The target is a bacterial type II toxin-antitoxin system PemK/MazF family toxin.

Target sequence: MTTFEQMTVVRVPFPFSDRVATKNRPALILSEASCFNDVSGHSVLAMITSASNPPWPLDCEIEDLAAAGLPAPSKVRFKLFTLDHRLFRGVLGKLTIDDVIRVKKTLKDLLILRGY

Starting minibinder: GLKENAEKSYKKTAAYLVKNFGKSALKNLSPEVVLEKDDNGNDVAIVSFYPKGYSAYSNADDDQ

The predicted pose of the binder on its target:
């Protein structure tokens, strides 16, 4: 019953430093439910951040914010991490197919292509 | 302890990435240890991976 599907947007209490502990933020589930999420009780996630933040190469803007459950312009940033499902504060939405296609293409470019 | 938390977190993410994207996936990423809280308020260590070549300081872009 605790199934978290690939490309679902969740709210997590996750900082990205060893000293900042308590910001809740959206994150995108990248891992598959049946072969990873359900088996491990964890999901592999990518950070979601404000579209107004200074750009990094490979930032992927989210086109359909309403479907993703995001109240403001946002983008996927490929800082990857794994979290226990018990830390999830809720489900916000799910990416549309067009957004999924862009995210998956960018992810392959990052992980298969060396720095380009 | 925190060392064991970080090792498990690293292994879970690394195993997923290698299985789905090949052994070279980890070459494009840098690991970083991040502290979080579990259900009981205890510290746990989580490893995040970020793209190499950006000299990312990893924490600066969390504004809302």

All structures here, and the effects of every sequence change, are computed predictions rather than measurements.

The first variant, Asp61→Gln in the binder, is predicted to bind about as well as the starting design. In its loop, Asp61 forms salt bridges with target Arg77 and Lys79 and also contacts Arg25 and Met47, whereas glutamine only grazes target Asn53. Binder Glu32 picks up a salt bridge to Lys79, which may offset the loss. The starting design remains the current lead.

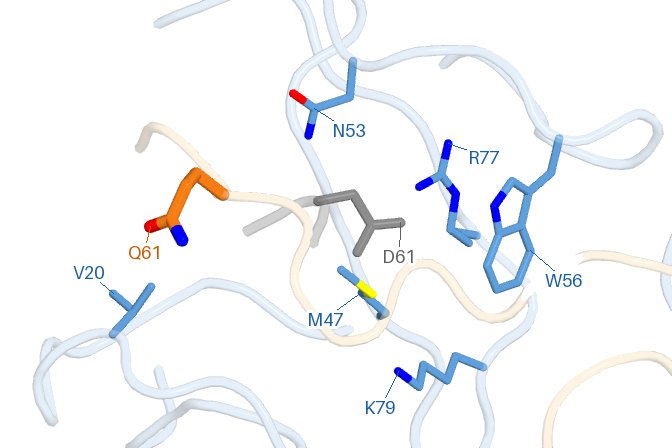
Asp61→Gln, with the old side chain gray, the new one orange and target residues, including Met47, Asn53, Arg77 and Lys79, blue. These views use one predicted model apiece and draw its polar contacts as dashes; the discussion ignores those that don't recur across predictions.

Next to the current lead, the Ala25→Leu/Ser48→Asp variant is predicted to bind far worse. Ala25 in helix 2 rests on target Leu111, and Ser48 in strand 2 lightly brushes target Leu80 and Phe81. The variant cannot be placed reliably on the target, so its contacts are unknown. A charge beside hydrophobic residues could be costly, as could crowding at position 25. Neither change is kept.

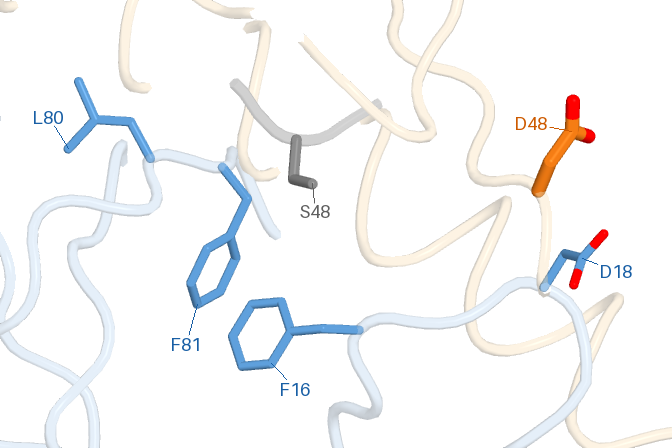
Ser48→Asp superimposed on the earlier design's pose, with target Phe16, Asp18, Leu80 and Phe81.

Should Lys12→Leu/Tyr16→Trp be made, recognition of the target is expected to improve. Both positions lie in helix 1. Leu12 gives up lysine's hydrogen bond to target His42 but packs against that residue, Phe36 and Thr82. Trp16 keeps tyrosine's contacts with target Ser31, Phe36 and Val44, and replaces a hydrogen bond to the Leu30 backbone with packing. Nonpolar contact seems to suit this patch, even though binder Leu17 loses touch with target Leu80. This variant becomes the current lead.

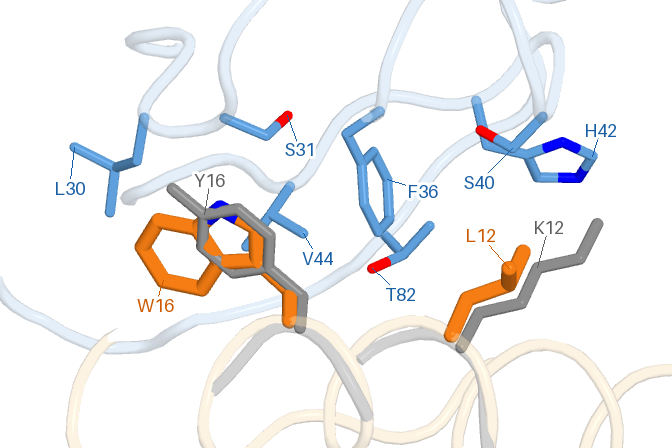
Lys12→Leu/Tyr16→Trp with target Leu30, Ser31, Phe36, His42, Val44 and Thr82.

For Asn28→Lys/Ser48→Val, the prediction is an improvement on the current lead. Asn28 in helix 2 hydrogen-bonds to the target backbone at Leu110, Leu111 and Gly115; lysine instead lies against Leu111 and Ile112, presumably using its long hydrocarbon stem. Position 48 trades target Lys79 for Pro15, and valine is generally well suited to a strand and to nonpolar neighbors. Their separate contributions are unknown, and both changes are carried forward.

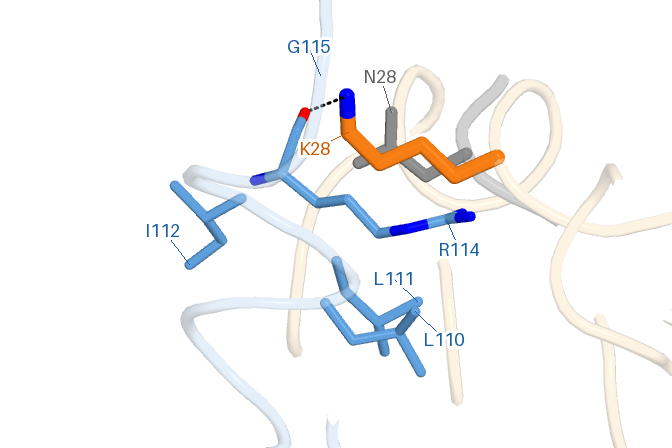
Asn28→Lys with target Leu110, Leu111, Ile112, Arg114 and Gly115.

Compared with the current lead, the Trp16→Phe variant binds about equally well in the model. Both rings contact target Leu30, Ser31, Phe36 and Val44, suggesting that the smaller one covers the part of this surface that matters. Trp16 stays.

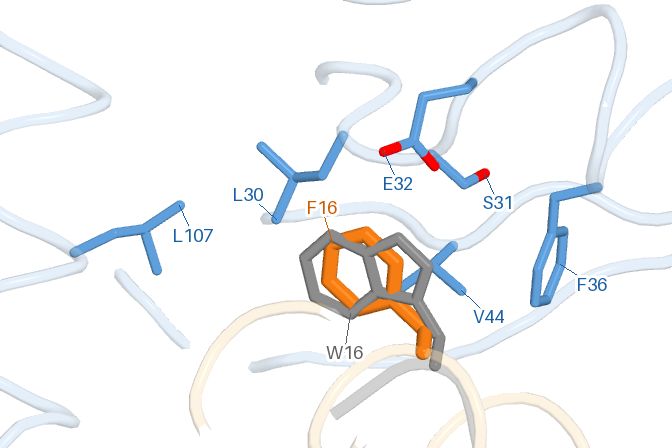
Trp16→Phe with target Leu30, Ser31, Phe36 and Val44.

If Lys37→Tyr/Pro51→Asp is introduced, predicted recognition continues essentially unaltered. Lys37 in strand 1 has no stable partner, while tyrosine reaches target Arg19. In strand 2, Pro51 sits against target Trp56 and Leu110, and aspartate exchanges that packing for a salt bridge with target Arg114. Gains and losses may cancel, and the pair is not adopted.

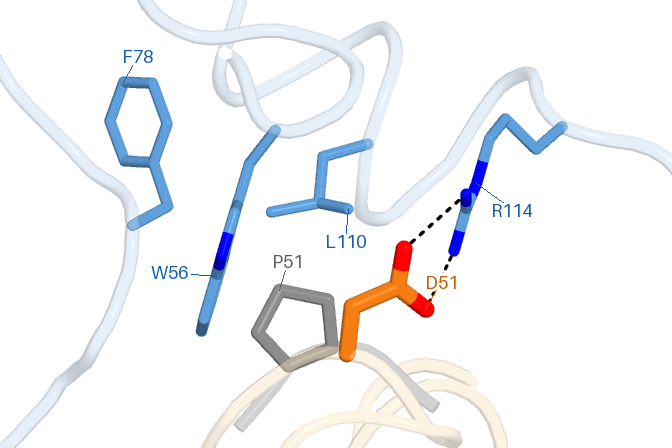
Pro51→Asp with target Trp56, Phe78, Leu110 and Arg114.

With Ala25→Ile/Ala60→Ile, computed binding shows a regression from the current lead. Ile25 adds target Leu110 to alanine's contact with Leu111, while loop position 60 finds no steady partner before or after. Binder Lys28 and Asp62 gain contacts, but binder Phe21 and Leu29 lose their packing on target Ile112 and Leu111, respectively. A bulky, beta-branched residue in helix 2 may displace its neighbors, although its effect is not isolated. Both alanines remain.

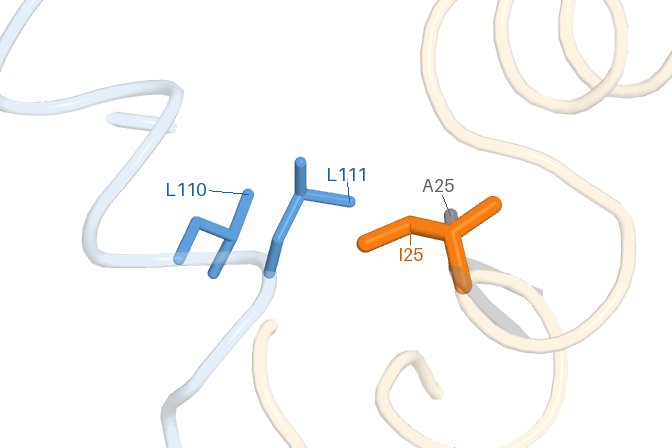
Ala25→Ile with target Leu110 and Leu111.

Beside the current lead, the Asp38→Glu variant is predicted to bind about as well. Asp38 in strand 1 only skims target Leu87, and glutamate makes no lasting contact. Lengthening a peripheral side chain while preserving its charge apparently matters little, and the change is left out.

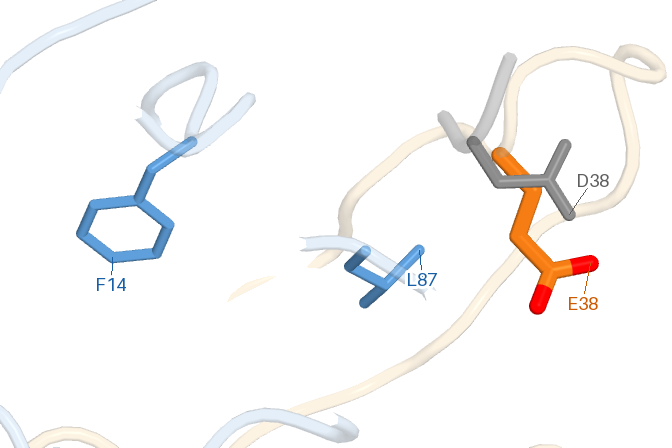
Asp38→Glu with target Phe14 and Leu87.

Should Glu36→Ile be made, modelled recognition of the target improves. Glutamate at this strand 1 position touches only target Pro15, whereas isoleucine spans Pro13, Phe14 and Pro15. A branched hydrocarbon is probably a better match than a carboxylate for these nonpolar rings. Elsewhere, binder Thr13 gains a hydrogen bond to the backbone of target Thr82, and binder Lys37 and Val48 settle against target Thr22 and Phe14, respectively. Ile36 joins the current lead.

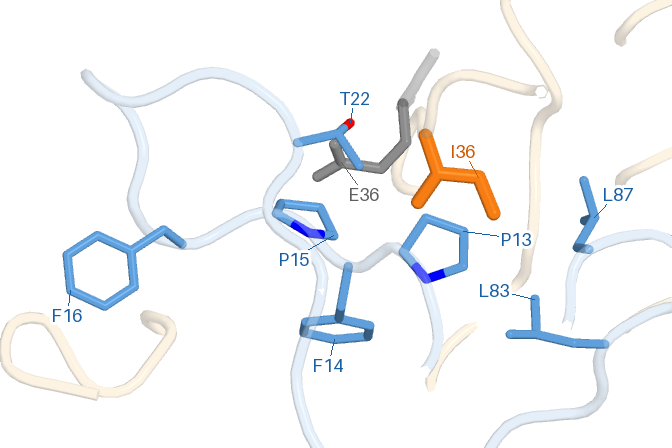
Glu36→Ile with target Pro13, Phe14, Pro15 and Thr22.

For Gln64→His, the predicted result is no real difference from the current lead. The binder's terminal glutamine leans on target Thr49, while histidine has no settled contact, and binder Ile46 also parts from target Phe14. Neither contact appears essential. Gln64 is retained.

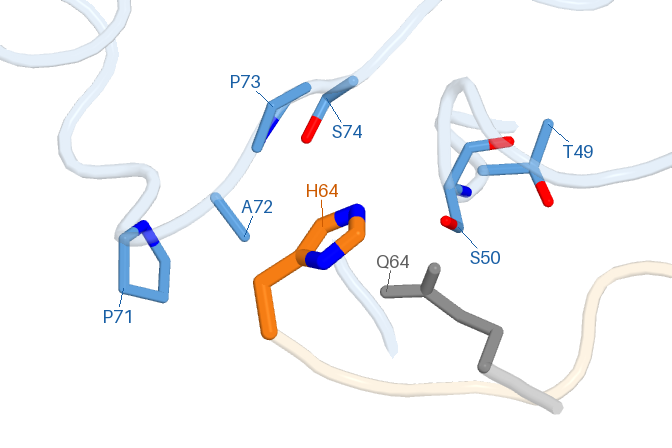
Gln64→His, with the old binder overlaid on the new pose, near target Thr49, Ser50, Pro71 and Ser74.

Relative to the current lead, the Phe49→Lys/Ser58→Trp variant is expected to bind far worse. Phe49 in strand 2 shares a backbone-to-backbone hydrogen bond with target Leu80, and loop residue Ser58 only just reaches target Trp56 and Lys79. No dependable bound arrangement emerges for the variant. Lysine could in principle make the same backbone bond, so the trouble may be its charge, the missing ring or the bulk of Trp58. Both changes are dropped.

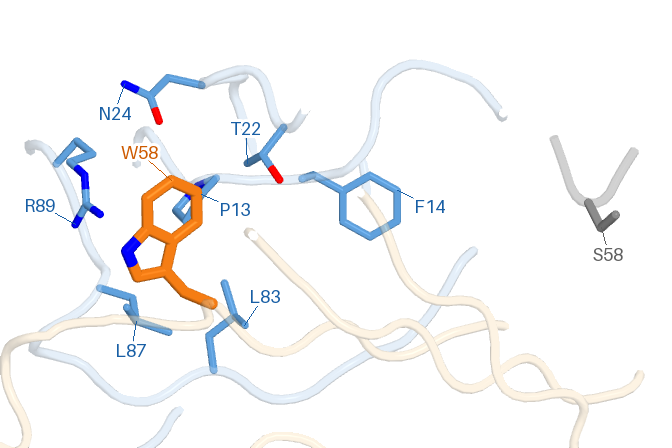
Ser58→Trp superimposed on the earlier design's pose, with target Pro13, Phe14, Thr22, Leu83 and Leu87.

If Trp16→Tyr/Asp63→Ile is made, recognition is predicted to stay much the same. Tyrosine loses a hydrogen bond that tryptophan now makes to target Glu32 but preserves the packing on Leu30, Ser31, Phe36 and Val44. Loop position 63 hardly meets the target with either side chain, and binder Asp62 gains a hydrogen bond to the backbone of target Ser17. Ring packing again seems to be what position 16 supplies. The current lead stands.

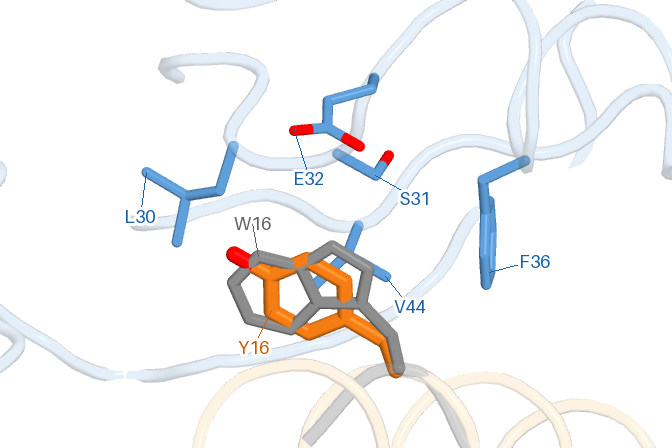
Trp16→Tyr with target Leu30, Ser31, Glu32, Phe36 and Val44.

Asp38→Glu/Gln64→Ile comes out level with the current lead in computed binding. Glu38 rests on target Leu87, which aspartate only grazes, and Ile64 extends glutamine's contact with target Thr49 to Pro26, Ile48, Ser50, Pro71 and Ser74. Meanwhile, binder Lys37 and Ile46 lose target Thr22 and Phe14, respectively. These losses may offset the gains, or packing by a flexible chain end may be worth little. Neither change is kept.

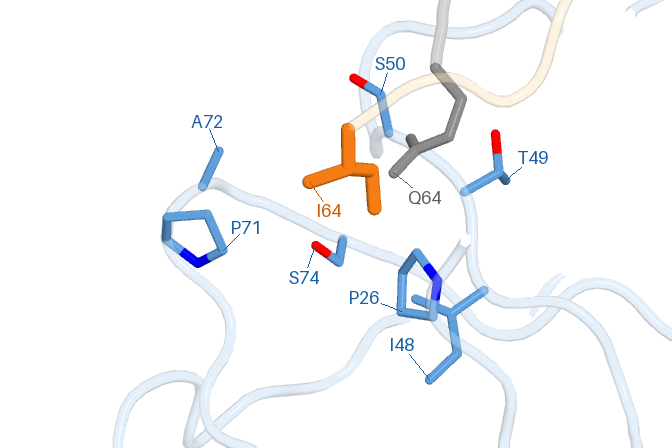
Gln64→Ile with target Pro26, Ile48, Thr49, Ser50, Pro71 and Ser74.

Next to the current lead, the Asp39→Ala variant has about the same predicted affinity. This loop position gives up its salt bridge with target Arg89, and binder Ile46 and Tyr50 lose some packing, while binder Thr13, Ala56 and Tyr57 gain contacts. The salt bridge seems dispensable, perhaps because these adjustments compensate. Asp39 stays.

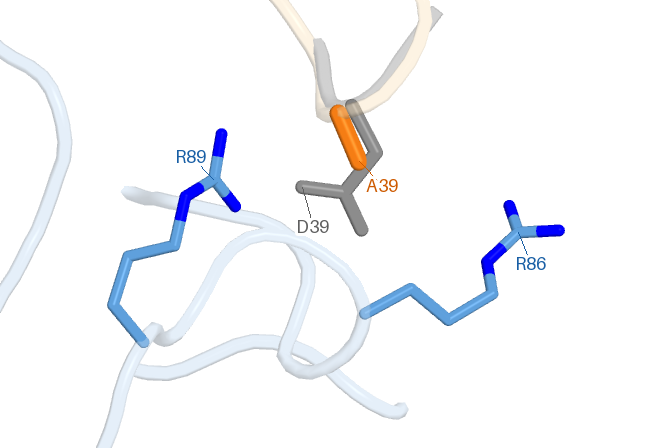
Asp39→Ala with target Arg86 and Arg89.

Should Ser9→Trp/Gln64→Tyr be made, recognition is expected to deteriorate. Ser9 in helix 1 scarcely reaches target Thr82, whereas tryptophan contacts target His42 and Leu83, hydrogen-bonding to the former. Tyr64 keeps target Thr49 and adds Pro26, Ser50 and a hydrogen bond to Ser74. However, binder Lys8 leaves target His42, and binder Thr13 loses its bond to the Thr82 backbone. The large indole may disturb how helix 1 sits, though Tyr64 could also contribute. The pair is set aside.

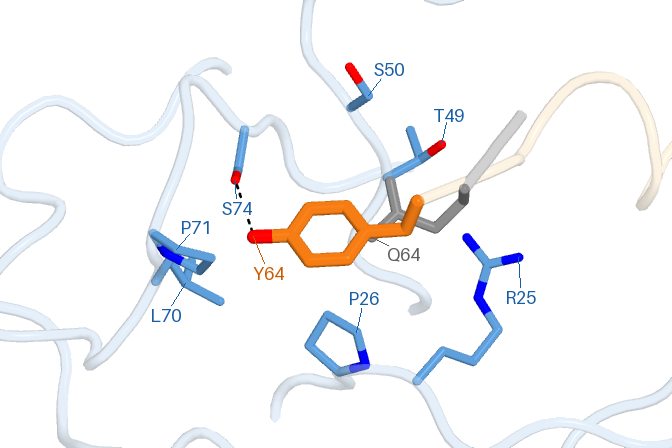
Gln64→Tyr with target Pro26, Thr49, Ser50 and Ser74.

For Tyr50→Val/Ala60→Leu, modelled binding is an improvement on the current lead. Val50 in strand 2 retains tyrosine's contacts with target Trp56 and Lys79. Where Ala60 merely brushes target Ser17, leucine lies across Phe14, Pro15, Phe16 and Ser17. The backbones of binder Ala56 and Ser58 gain hydrogen bonds to target Lys79, and binder Tyr57 meets Pro15, although binder Ile46 loses Phe14. Leucine may anchor the loop in a way that the differently branched isoleucine did not, but Val50 may share the credit. Both changes enter the current lead.

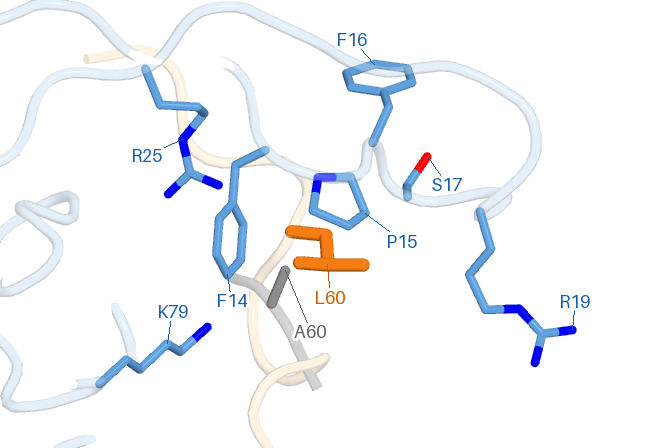
Ala60→Leu with target Phe14, Pro15, Phe16, Ser17 and Lys79.

Against this updated lead, the Trp16→Phe variant is predicted to bind about equally well. Phenylalanine again matches tryptophan's packing on target Leu30, Ser31, Phe36 and Val44, so tolerance of a smaller ring appears to survive the changes elsewhere. Trp16 is retained.

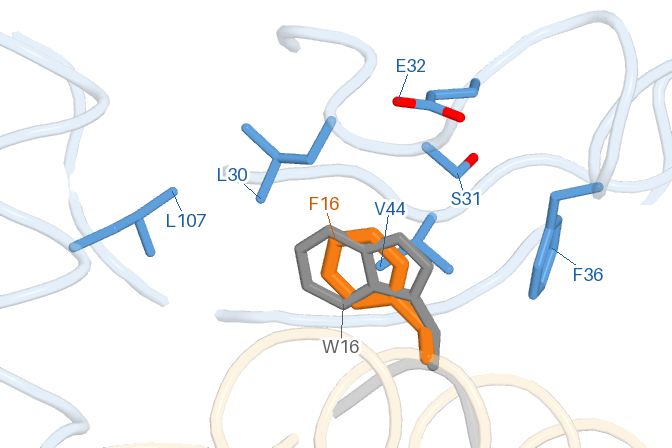
Trp16→Phe with target Leu30, Ser31, Glu32, Phe36, Val44 and Leu107.

The best design overall carries Lys12→Leu/Tyr16→Trp/Asn28→Lys/Glu36→Ile/Ser48→Val/Tyr50→Val/Ala60→Leu. It is predicted to bind far better than the starting design, and its interface is modelled with confidence.

Final sequence: GLKENAEKSYKLTAAWLVKNFGKSALKKLSPEVVLIKDDNGNDVAIVVFVPKGYSAYSNLDDDQ

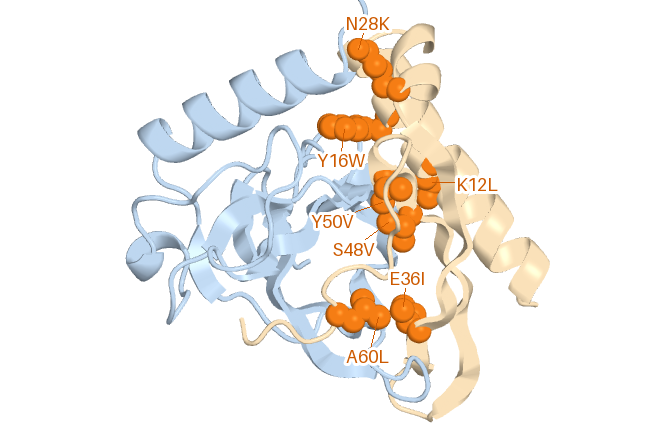
The final complex, with the target pale blue, the binder pale orange and side chains that differ from the start as orange spheres.

The predictions favor a binder that covers this target's nonpolar patches while preserving the hydrogen bonds from binder Thr13 to target Thr82 and from the backbone of binder Phe49 to target Leu80. In helix 1, they favor leucine at position 12, against target Phe36 and His42, together with an aromatic ring at 16, where tryptophan, phenylalanine and tyrosine appear comparable. Binder Phe21, a small Ala25, Lys28 and Leu29 gather around target Leu111.

The target stretch from Pro13 to Phe16 is best served by aliphatic side chains: isoleucine at binder position 36, the only gain traced to a single change, along with valine at 48 and leucine at 60, each supported as part of a pair. Valine suffices at binder position 50, beside target Trp56 and Lys79.

The predictions caution against charge at binder positions 48 and 49 and added bulk at 9, 25 and 58, though each warning rests on paired changes. They show little reward for the changes tried at binder positions 38, 39, 61, 63 and 64, where neither a salt bridge nor broader contact reliably means stronger predicted binding.